Designing a minibinder for an actinomycete DUF4188 protein

The target is a DUF4188 domain-containing protein from Actinomycetes, possibly a single domain of the full protein.

Target sequence: MSEIFPGRWTARLDSGSPDDTGVVLFLIGMRVNKWWRVDQYVWVFLAMARMLRHLAEHPEAGMIRARNWLGRTTMQVGYWRSLEHLVAFAADNDAPHAPAWRRYYRRASQSGAVGVWHETYLVGPGSFEAIYANMPLFGLAEAVGHAKVDRTTSSSRQRVARGRVSRQTAEAHAAR

The starting binder, 64 residues long: SDERRKMILMYLPIALVVYKRYKNGGGDSDDVKVFVEFVFGKTDDPEKALLKLIEYYYRTLFDR

Here is the predicted structure of the unmutated complex.
């Protein structure tokens, strides 16, 4: 059972460490454009589900947390430790998603029956903020941790600024 | 058009393909577990959950 953290709280904005490099936000999904073309979309759907199970079972690949939203257009929201991890996974010919993506482009993309999409965002300290109220651990906070709101983190502007200060401190330290 | 009906028409064929493969494979339930956990999250009995889902979809399409 997911336990709610009562009141307002936020994602951890920095680790208190000068080397906190942030996360990679990866959105991926599919759209069933022609619902009668079952031959075209079932295997794409199952390949996507297998990919997520594989990543959950192999945290060394670098996916910290993912969540799914289903519908005509699906969206999987994944948080990755680094772009290098994501790229290495995408290039791994032994990963369960690789045969399905090759099959998609060879056989399914021309019919228009199934759309596929993804978006990748590199987000470090100073490039994100979050706020939650009466929520269980969720989203970004599942990836970077949670923290209490205080007088210096009560607004979106303050939370972004806290991350920028942390990043600037880390950059100055590394330059020494 | 009826968006709920379209949703069911998209997911029921997936569920039926998964169920048919399970029955033909003599109890190999990997596709069943993958599908059910992707849709519902972890469950104690993926085959029972899949059958309930198939029944729900049929009733929703043909009963009101």

The site is a largely hydrophobic helical surface that includes the target's V38, Y41, V42, F45, L46 and A49. Nearby are its positively charged R50 and R53 and a loop holding L70, G71 and R72. The binder meets it with its first two helices. Every structure and change in binding here is computed, and none has been tested experimentally.

Each trial mutates the current lead, which is initially the starting binder.

1. The binder receives L to F at position 9, Y to F at 11 and D to S at 30. Its L9 grazes the target's Y41, Y11 rests on F45 and G71 and hydrogen bonds to G71's backbone, and D30 forms a salt bridge with R53. True or false: this costs predicted binding? True, and no reliable pose emerges. Removing a hydroxyl and a charge may sacrifice both polar links, but the mutations' effects cannot be separated.

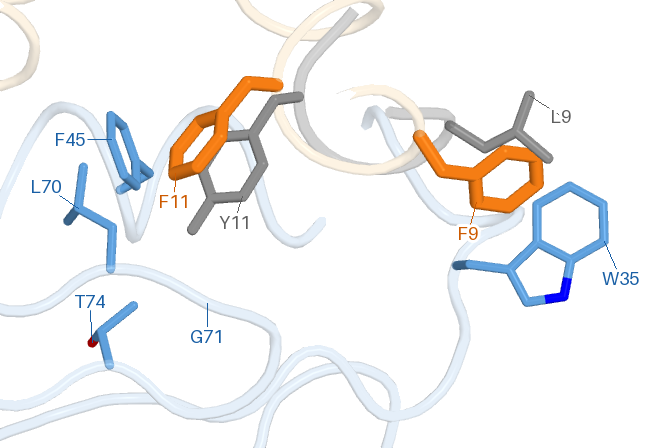
Y to F at 11 and L to F at 9 near the target's W35, F45 and G71, with old side chains gray, new ones orange and target residues blue. These views use one predicted model apiece and draw its polar contacts as dashes; only those that persist from model to model count as bonds in the text.

2. Take I to M at position 14, V to I at 34 and F to L at 40. The binder's I14 lies against the target's Y41, V42 and F45, V34 meets A49, R50 and R53, and F40 has no lasting contact. Is the predicted effect enhancing, neutral or detrimental? Strongly enhancing, and this becomes the current lead. M14 additionally reaches V38, I34 keeps the same partners, and L40 stays clear. Elsewhere, the binder's Y11 gains L70, V17 gains V38 and R21 gains W43. Slightly longer hydrophobic side chains may fill the interface better, though no single mutation can claim the credit.

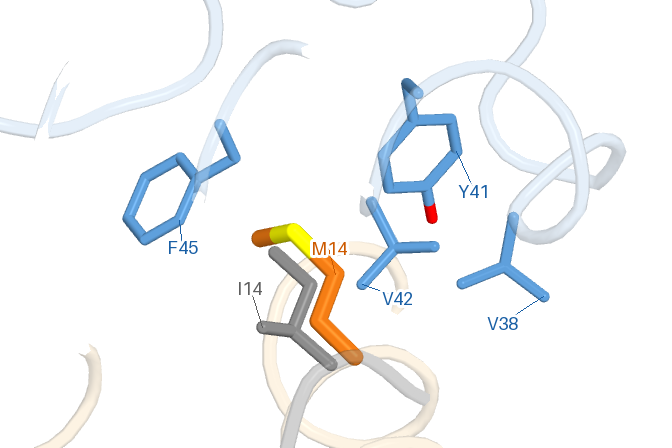
I to M at 14 with the target's V38, Y41, V42 and F45.

3. Consider D to E at position 31, where the binder's aspartate touches the target's L46 and pairs with R50. Does the variant show enhanced predicted affinity? No, greatly diminished. E31 keeps the salt bridge but leaves L46, while the binder's M10 loses its backbone hydrogen bond to Y41 and M14 loses V38. The charge is unchanged, so the extra methylene probably disturbs how the binder sits.

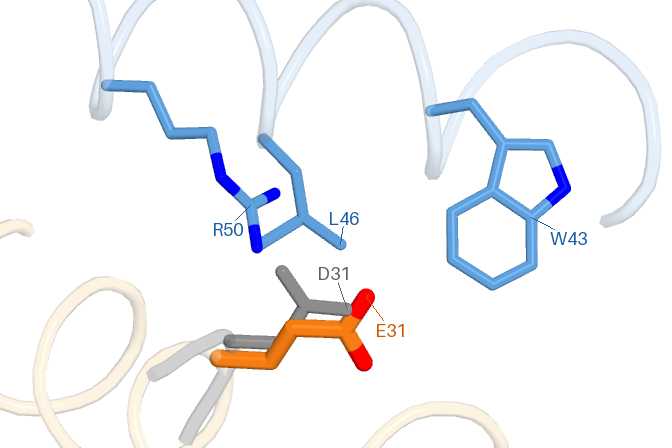
D to E at 31 with the target's W43, L46 and R50.

4. Here come R to H at position 21, I to V at 34 and V to I at 39. The binder's R21 leans on the target's W43, I34 on A49, R50 and R53, and V39 on F45 and L70. Does modelled binding weaken or strengthen? It weakens sharply, leaving no dependable pose. Shorter side chains at 21 and 34 could lose packing, or the larger one at 39 could crowd it.

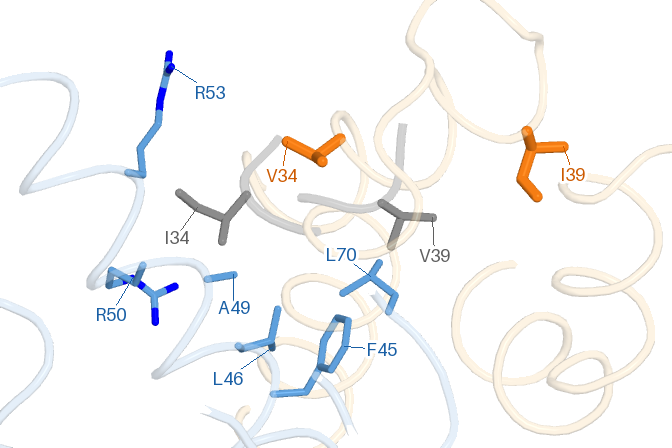
I to V at 34 and V to I at 39, overlaid on the earlier pose, with the target's F45, A49, R50, R53 and L70.

5. Try Y to L at position 11. The binder's tyrosine contacts the target's F45, L70 and G71 and hydrogen bonds to G71's backbone. True or false: some predicted binding is lost? True, a great deal, and the placement becomes uncertain. Leucine offers neither ring nor hydroxyl, suggesting that hydrophobicity alone is insufficient here.

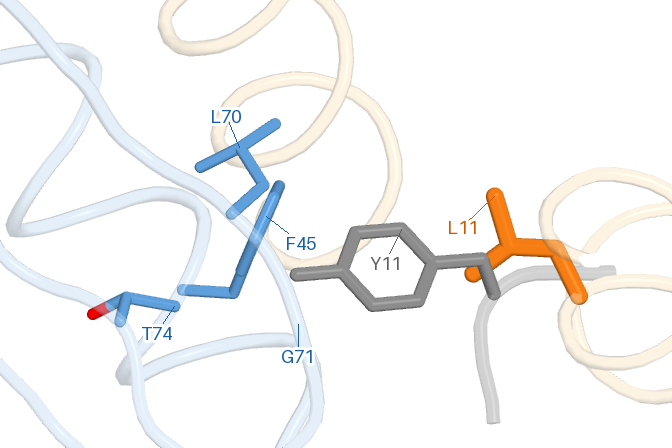
Y to L at 11, overlaid on the earlier pose, with the target's F45, L70 and G71.

6. Combine R to D at position 21, E to N at 37 and L to Y at 51. The binder's R21 touches the target's W43, E37 brushes R53, and L51, in the third helix, makes no consistent contact. How would you classify the predicted effect? Highly detrimental, with no trustworthy pose. Aspartate lacks arginine's long chain for lying against tryptophan, but the other mutations may matter too.

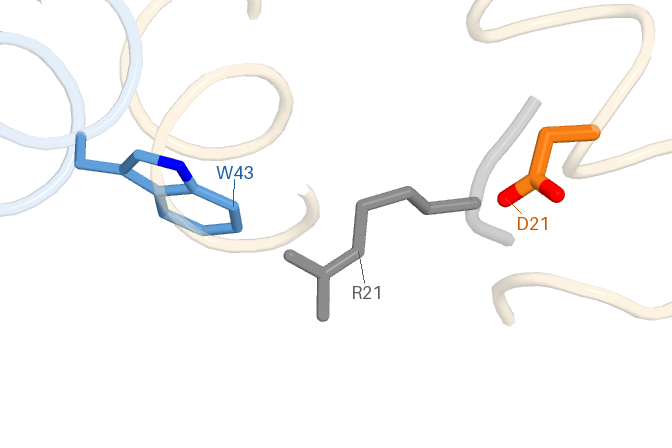
R to D at 21, overlaid on the earlier pose, with the target's W43.

7. The mutation is K to N at position 42, a binder loop residue without a steady partner on the target. Is predicted affinity enhanced over the current lead? Yes, and the mutation is carried forward. N42 also stays out of contact, while the binder's D30 gains a salt bridge with the target's R50. The benefit is presumably indirect, perhaps through loop shape or reduced positive charge near an arginine-rich surface.

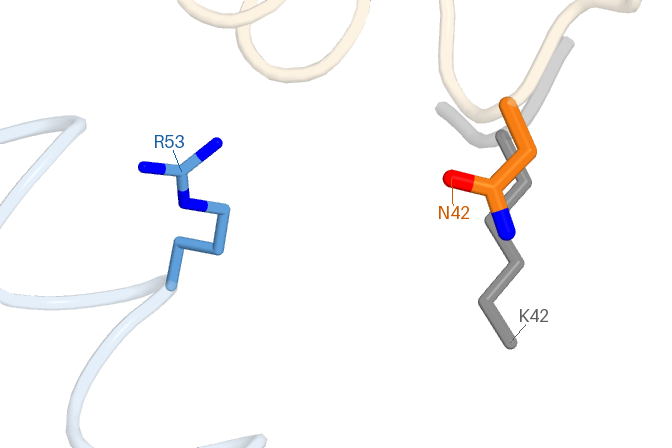
K to N at 42 with the target's R53.

8. Take Y to F at position 11, R to A at 21 and Y to F at 57. The binder's Y11 holds the target's F45, L70 and G71, R21 touches W43, and Y57 is off the interface. Is computed binding weaker or stronger? Much weaker. F11 keeps F45 and L70 but loses G71 and the hydrogen bond, while A21 and F57 make no steady contact. The binder's M7 picks up L70 and I34 picks up L46, but M10 loses its bond to Y41. The losses at 11 and 21 plausibly outweigh the new packing.

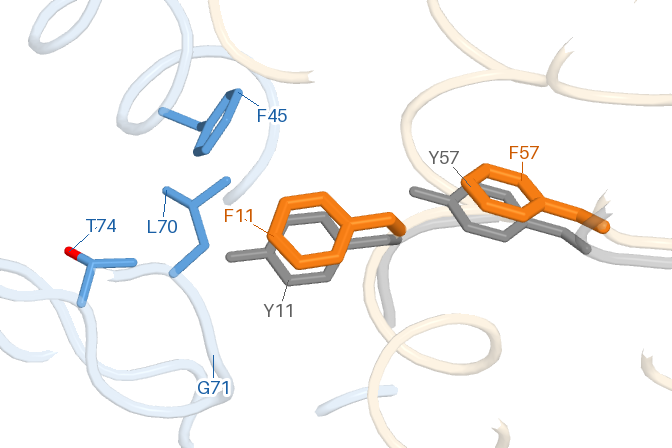
Y to F at 11 and 57 with the target's F45, L70 and G71.

9. Now apply L to F at position 9, M to E at 10 and F to W at 38. The binder's L9 skims the target's Y41, and M10 touches V32 and R72 and bonds through its backbone to Y41. Its F38 nestles among F45, A49, L52, N68 and L70. True or false: this costs predicted binding? True. Yet F9 reaches W35, E10 forms a salt bridge with R72, and W38 trades N68 for M48. These contacts do not explain the decline, though partly burying a charge or a larger ring could carry a cost.

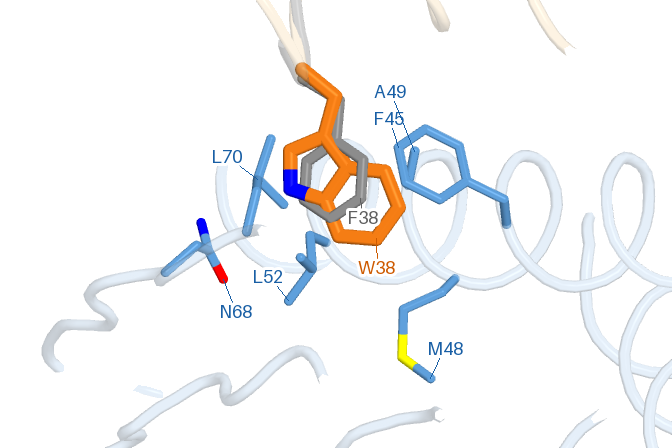
F to W at 38 with the target's F45, M48, A49, L52, N68 and L70.

10. What about Y to F at position 11 alone, where the binder's ring meets the target's F45, L70 and G71 and its hydroxyl can bond to G71's backbone? Is the predicted effect enhancing, neutral or detrimental? Detrimental. F11 preserves the ring's packing, but the hydrogen bond disappears and the binder's M14 slips off V38. Since only the hydroxyl is removed, it appears to help anchor the binder.

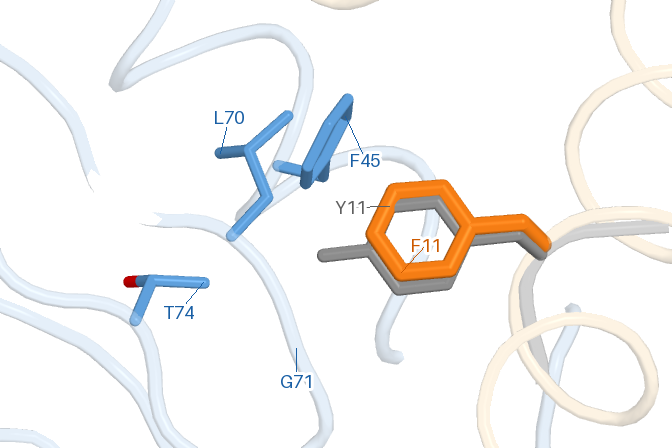
Y to F at 11 with the target's F45, L70, G71 and T74.

11. Consider V to Y at position 39, where the binder's valine sits against the target's F45. Does modelled affinity improve? No, it falls steeply, and no convincing pose is found. A bulky, polar-tipped ring may not fit where valine does.

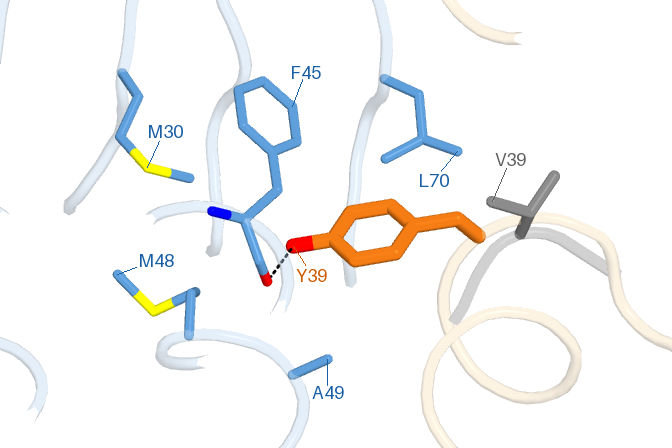
V to Y at 39 with the target's F45, M48, A49 and L70.

12. Combine L to K at position 9, I to H at 34 and F to Q at 38. The binder's L9 lightly touches the target's Y41, I34 covers A49, R50 and R53, and F38 contacts F45, A49, L52, N68 and L70. Does predicted binding weaken or strengthen? It weakens greatly, and the pose is unresolved. Each replacement is more polar, which probably suits the hydrophobic patch around the target's F45 and A49 poorly.

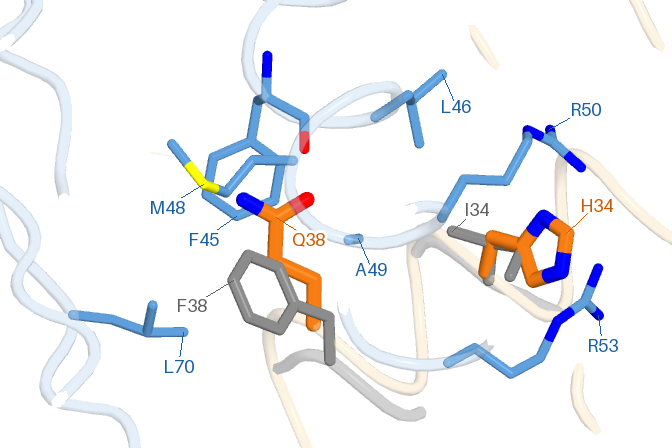
F to Q at 38 and I to H at 34, overlaid on the earlier pose, with the target's F45, A49, R50, R53 and L70.

13. Take Y to D at position 11, D to Q at 28 and I to Y at 34. The binder's Y11 grips the target's F45, L70 and G71, D28 grazes R50, and I34 meets A49, R50 and R53. True or false: predicted binding suffers? True, severely, with no reliable placement. Aspartate puts a charge where a ring lay on hydrophobic surface, and tyrosine may crowd position 34, so either could be responsible.

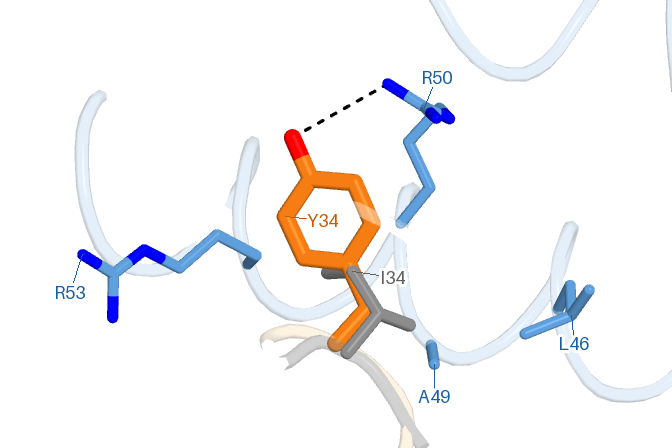
I to Y at 34 with the target's L46, A49, R50 and R53.

14. Try P to Q at position 46, in the binder's third helix and without stable target contact. How would you classify the predicted effect? Detrimental. Q46 makes no contact either, so the interface offers no explanation. Proline's rigidity may help start this helix.

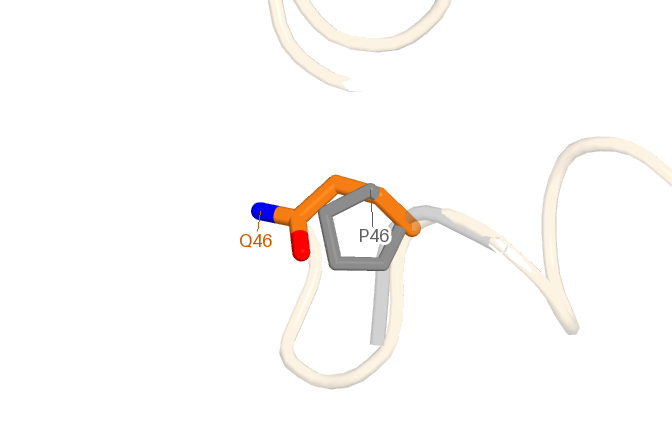
P to Q at 46, with no target residue close enough to draw.

15. Apply M to I at position 7, P to A at 13 and G to L at 27. The binder's M7 touches the target's G71, P13 touches V38, and G27, in a loop, has no steady partner. Is predicted affinity enhanced? Yes, and this becomes the current lead. I7 adds R72, A13 keeps V38, and L27 settles onto W43 and L46. The binder's E3 now pairs with R72, and its K6 and L9 reach W35, although the links from M10's backbone to Y41, D30 to R50 and D31 to L46 are lost. Wider hydrophobic coverage and a more regular first helix may both contribute, but neither is tested alone.

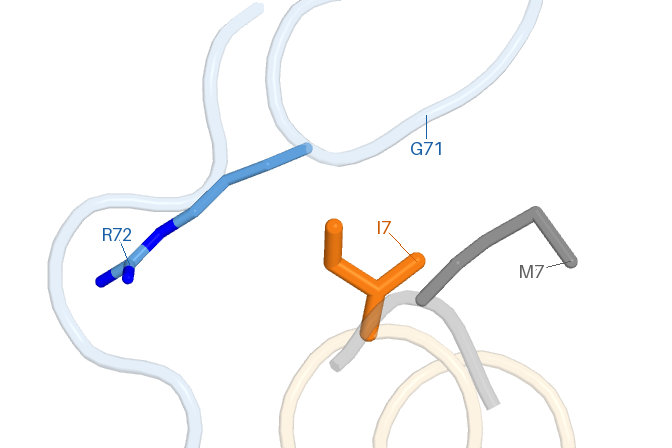
M to I at 7 with the target's G71 and R72.

16. Consider I to T at position 7, Y to R at 11 and V to T at 39. The binder's I7 contacts the target's G71 and R72, Y11 holds F45, L70 and G71, and V39 meets F45. Does computed binding weaken or strengthen? It weakens substantially. T7 keeps only G71, T39 merely brushes F45 and L70, and the binder's L27 loses L46. R11 touches L70 and bonds to its backbone but abandons F45 and G71. A new hydrogen bond apparently cannot repay so much lost packing.

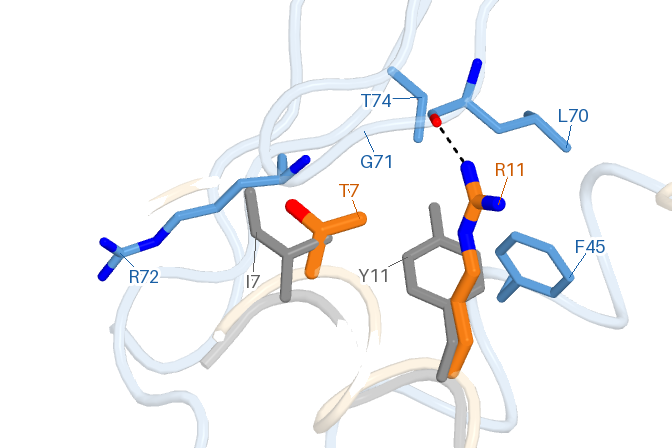
Y to R at 11 and I to T at 7 with the target's F45, L70, G71 and R72.

17. Take K to R at position 6, M to R at 14 and E to A at 37. The binder's K6 rests on the target's W35, M14 lies among V38, Y41, V42 and F45, and E37 has no lasting contact. True or false: this costs predicted binding? True, heavily, and no dependable pose remains. Burying a charge at 14 is the likeliest cause, though it is not isolated.

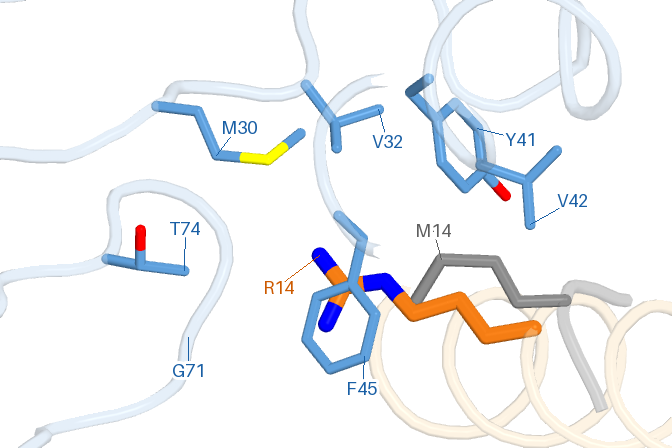
M to R at 14 with the target's Y41, V42 and F45.

The best design comes from trial 15 and carries the mutations of trials 2, 7 and 15. It has a confidently modelled interface and is predicted to bind far better than the starting binder.

Its sequence: SDERRKIILMYLAMALVVYKRYKNGGLDSDDVKIFVEFVLGNTDDPEKALLKLIEYYYRTLFDR

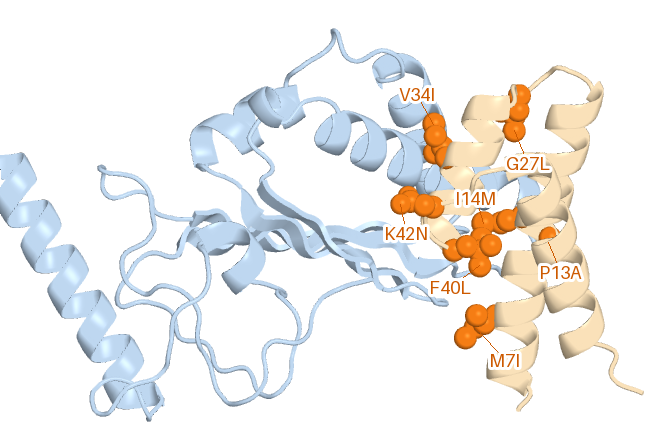
The final complex, with the target pale blue, the binder pale orange and side chains that differ from the start as orange spheres.

What does this target want? The predictions favor a hydrophobic core around its F45, supplied by the binder's Y11, M14, F35, F38 and V39. Position 11 does best as tyrosine, with a ring for packing and a hydroxyl for the target's G71 backbone. Position 14 suits a flexible nonpolar chain, 38 a phenyl ring and 39 a small nonpolar group. The binder's I7, M10, L27 and I34 extend the packing, and its R21 lies against the target's W43, although the evidence for these comes from combined mutations.

At the rim, the modelled interface pairs the binder's E3, D30 and D31 with the target's R72, R53 and R50 respectively, and aspartate is preferred to glutamate at 31. Away from the interface, the predictions favor asparagine over lysine at binder position 42 and proline over glutamine at 46. They argue against placing charged or polar replacements in the core, enlarging position 39 or removing the hydroxyl at 11.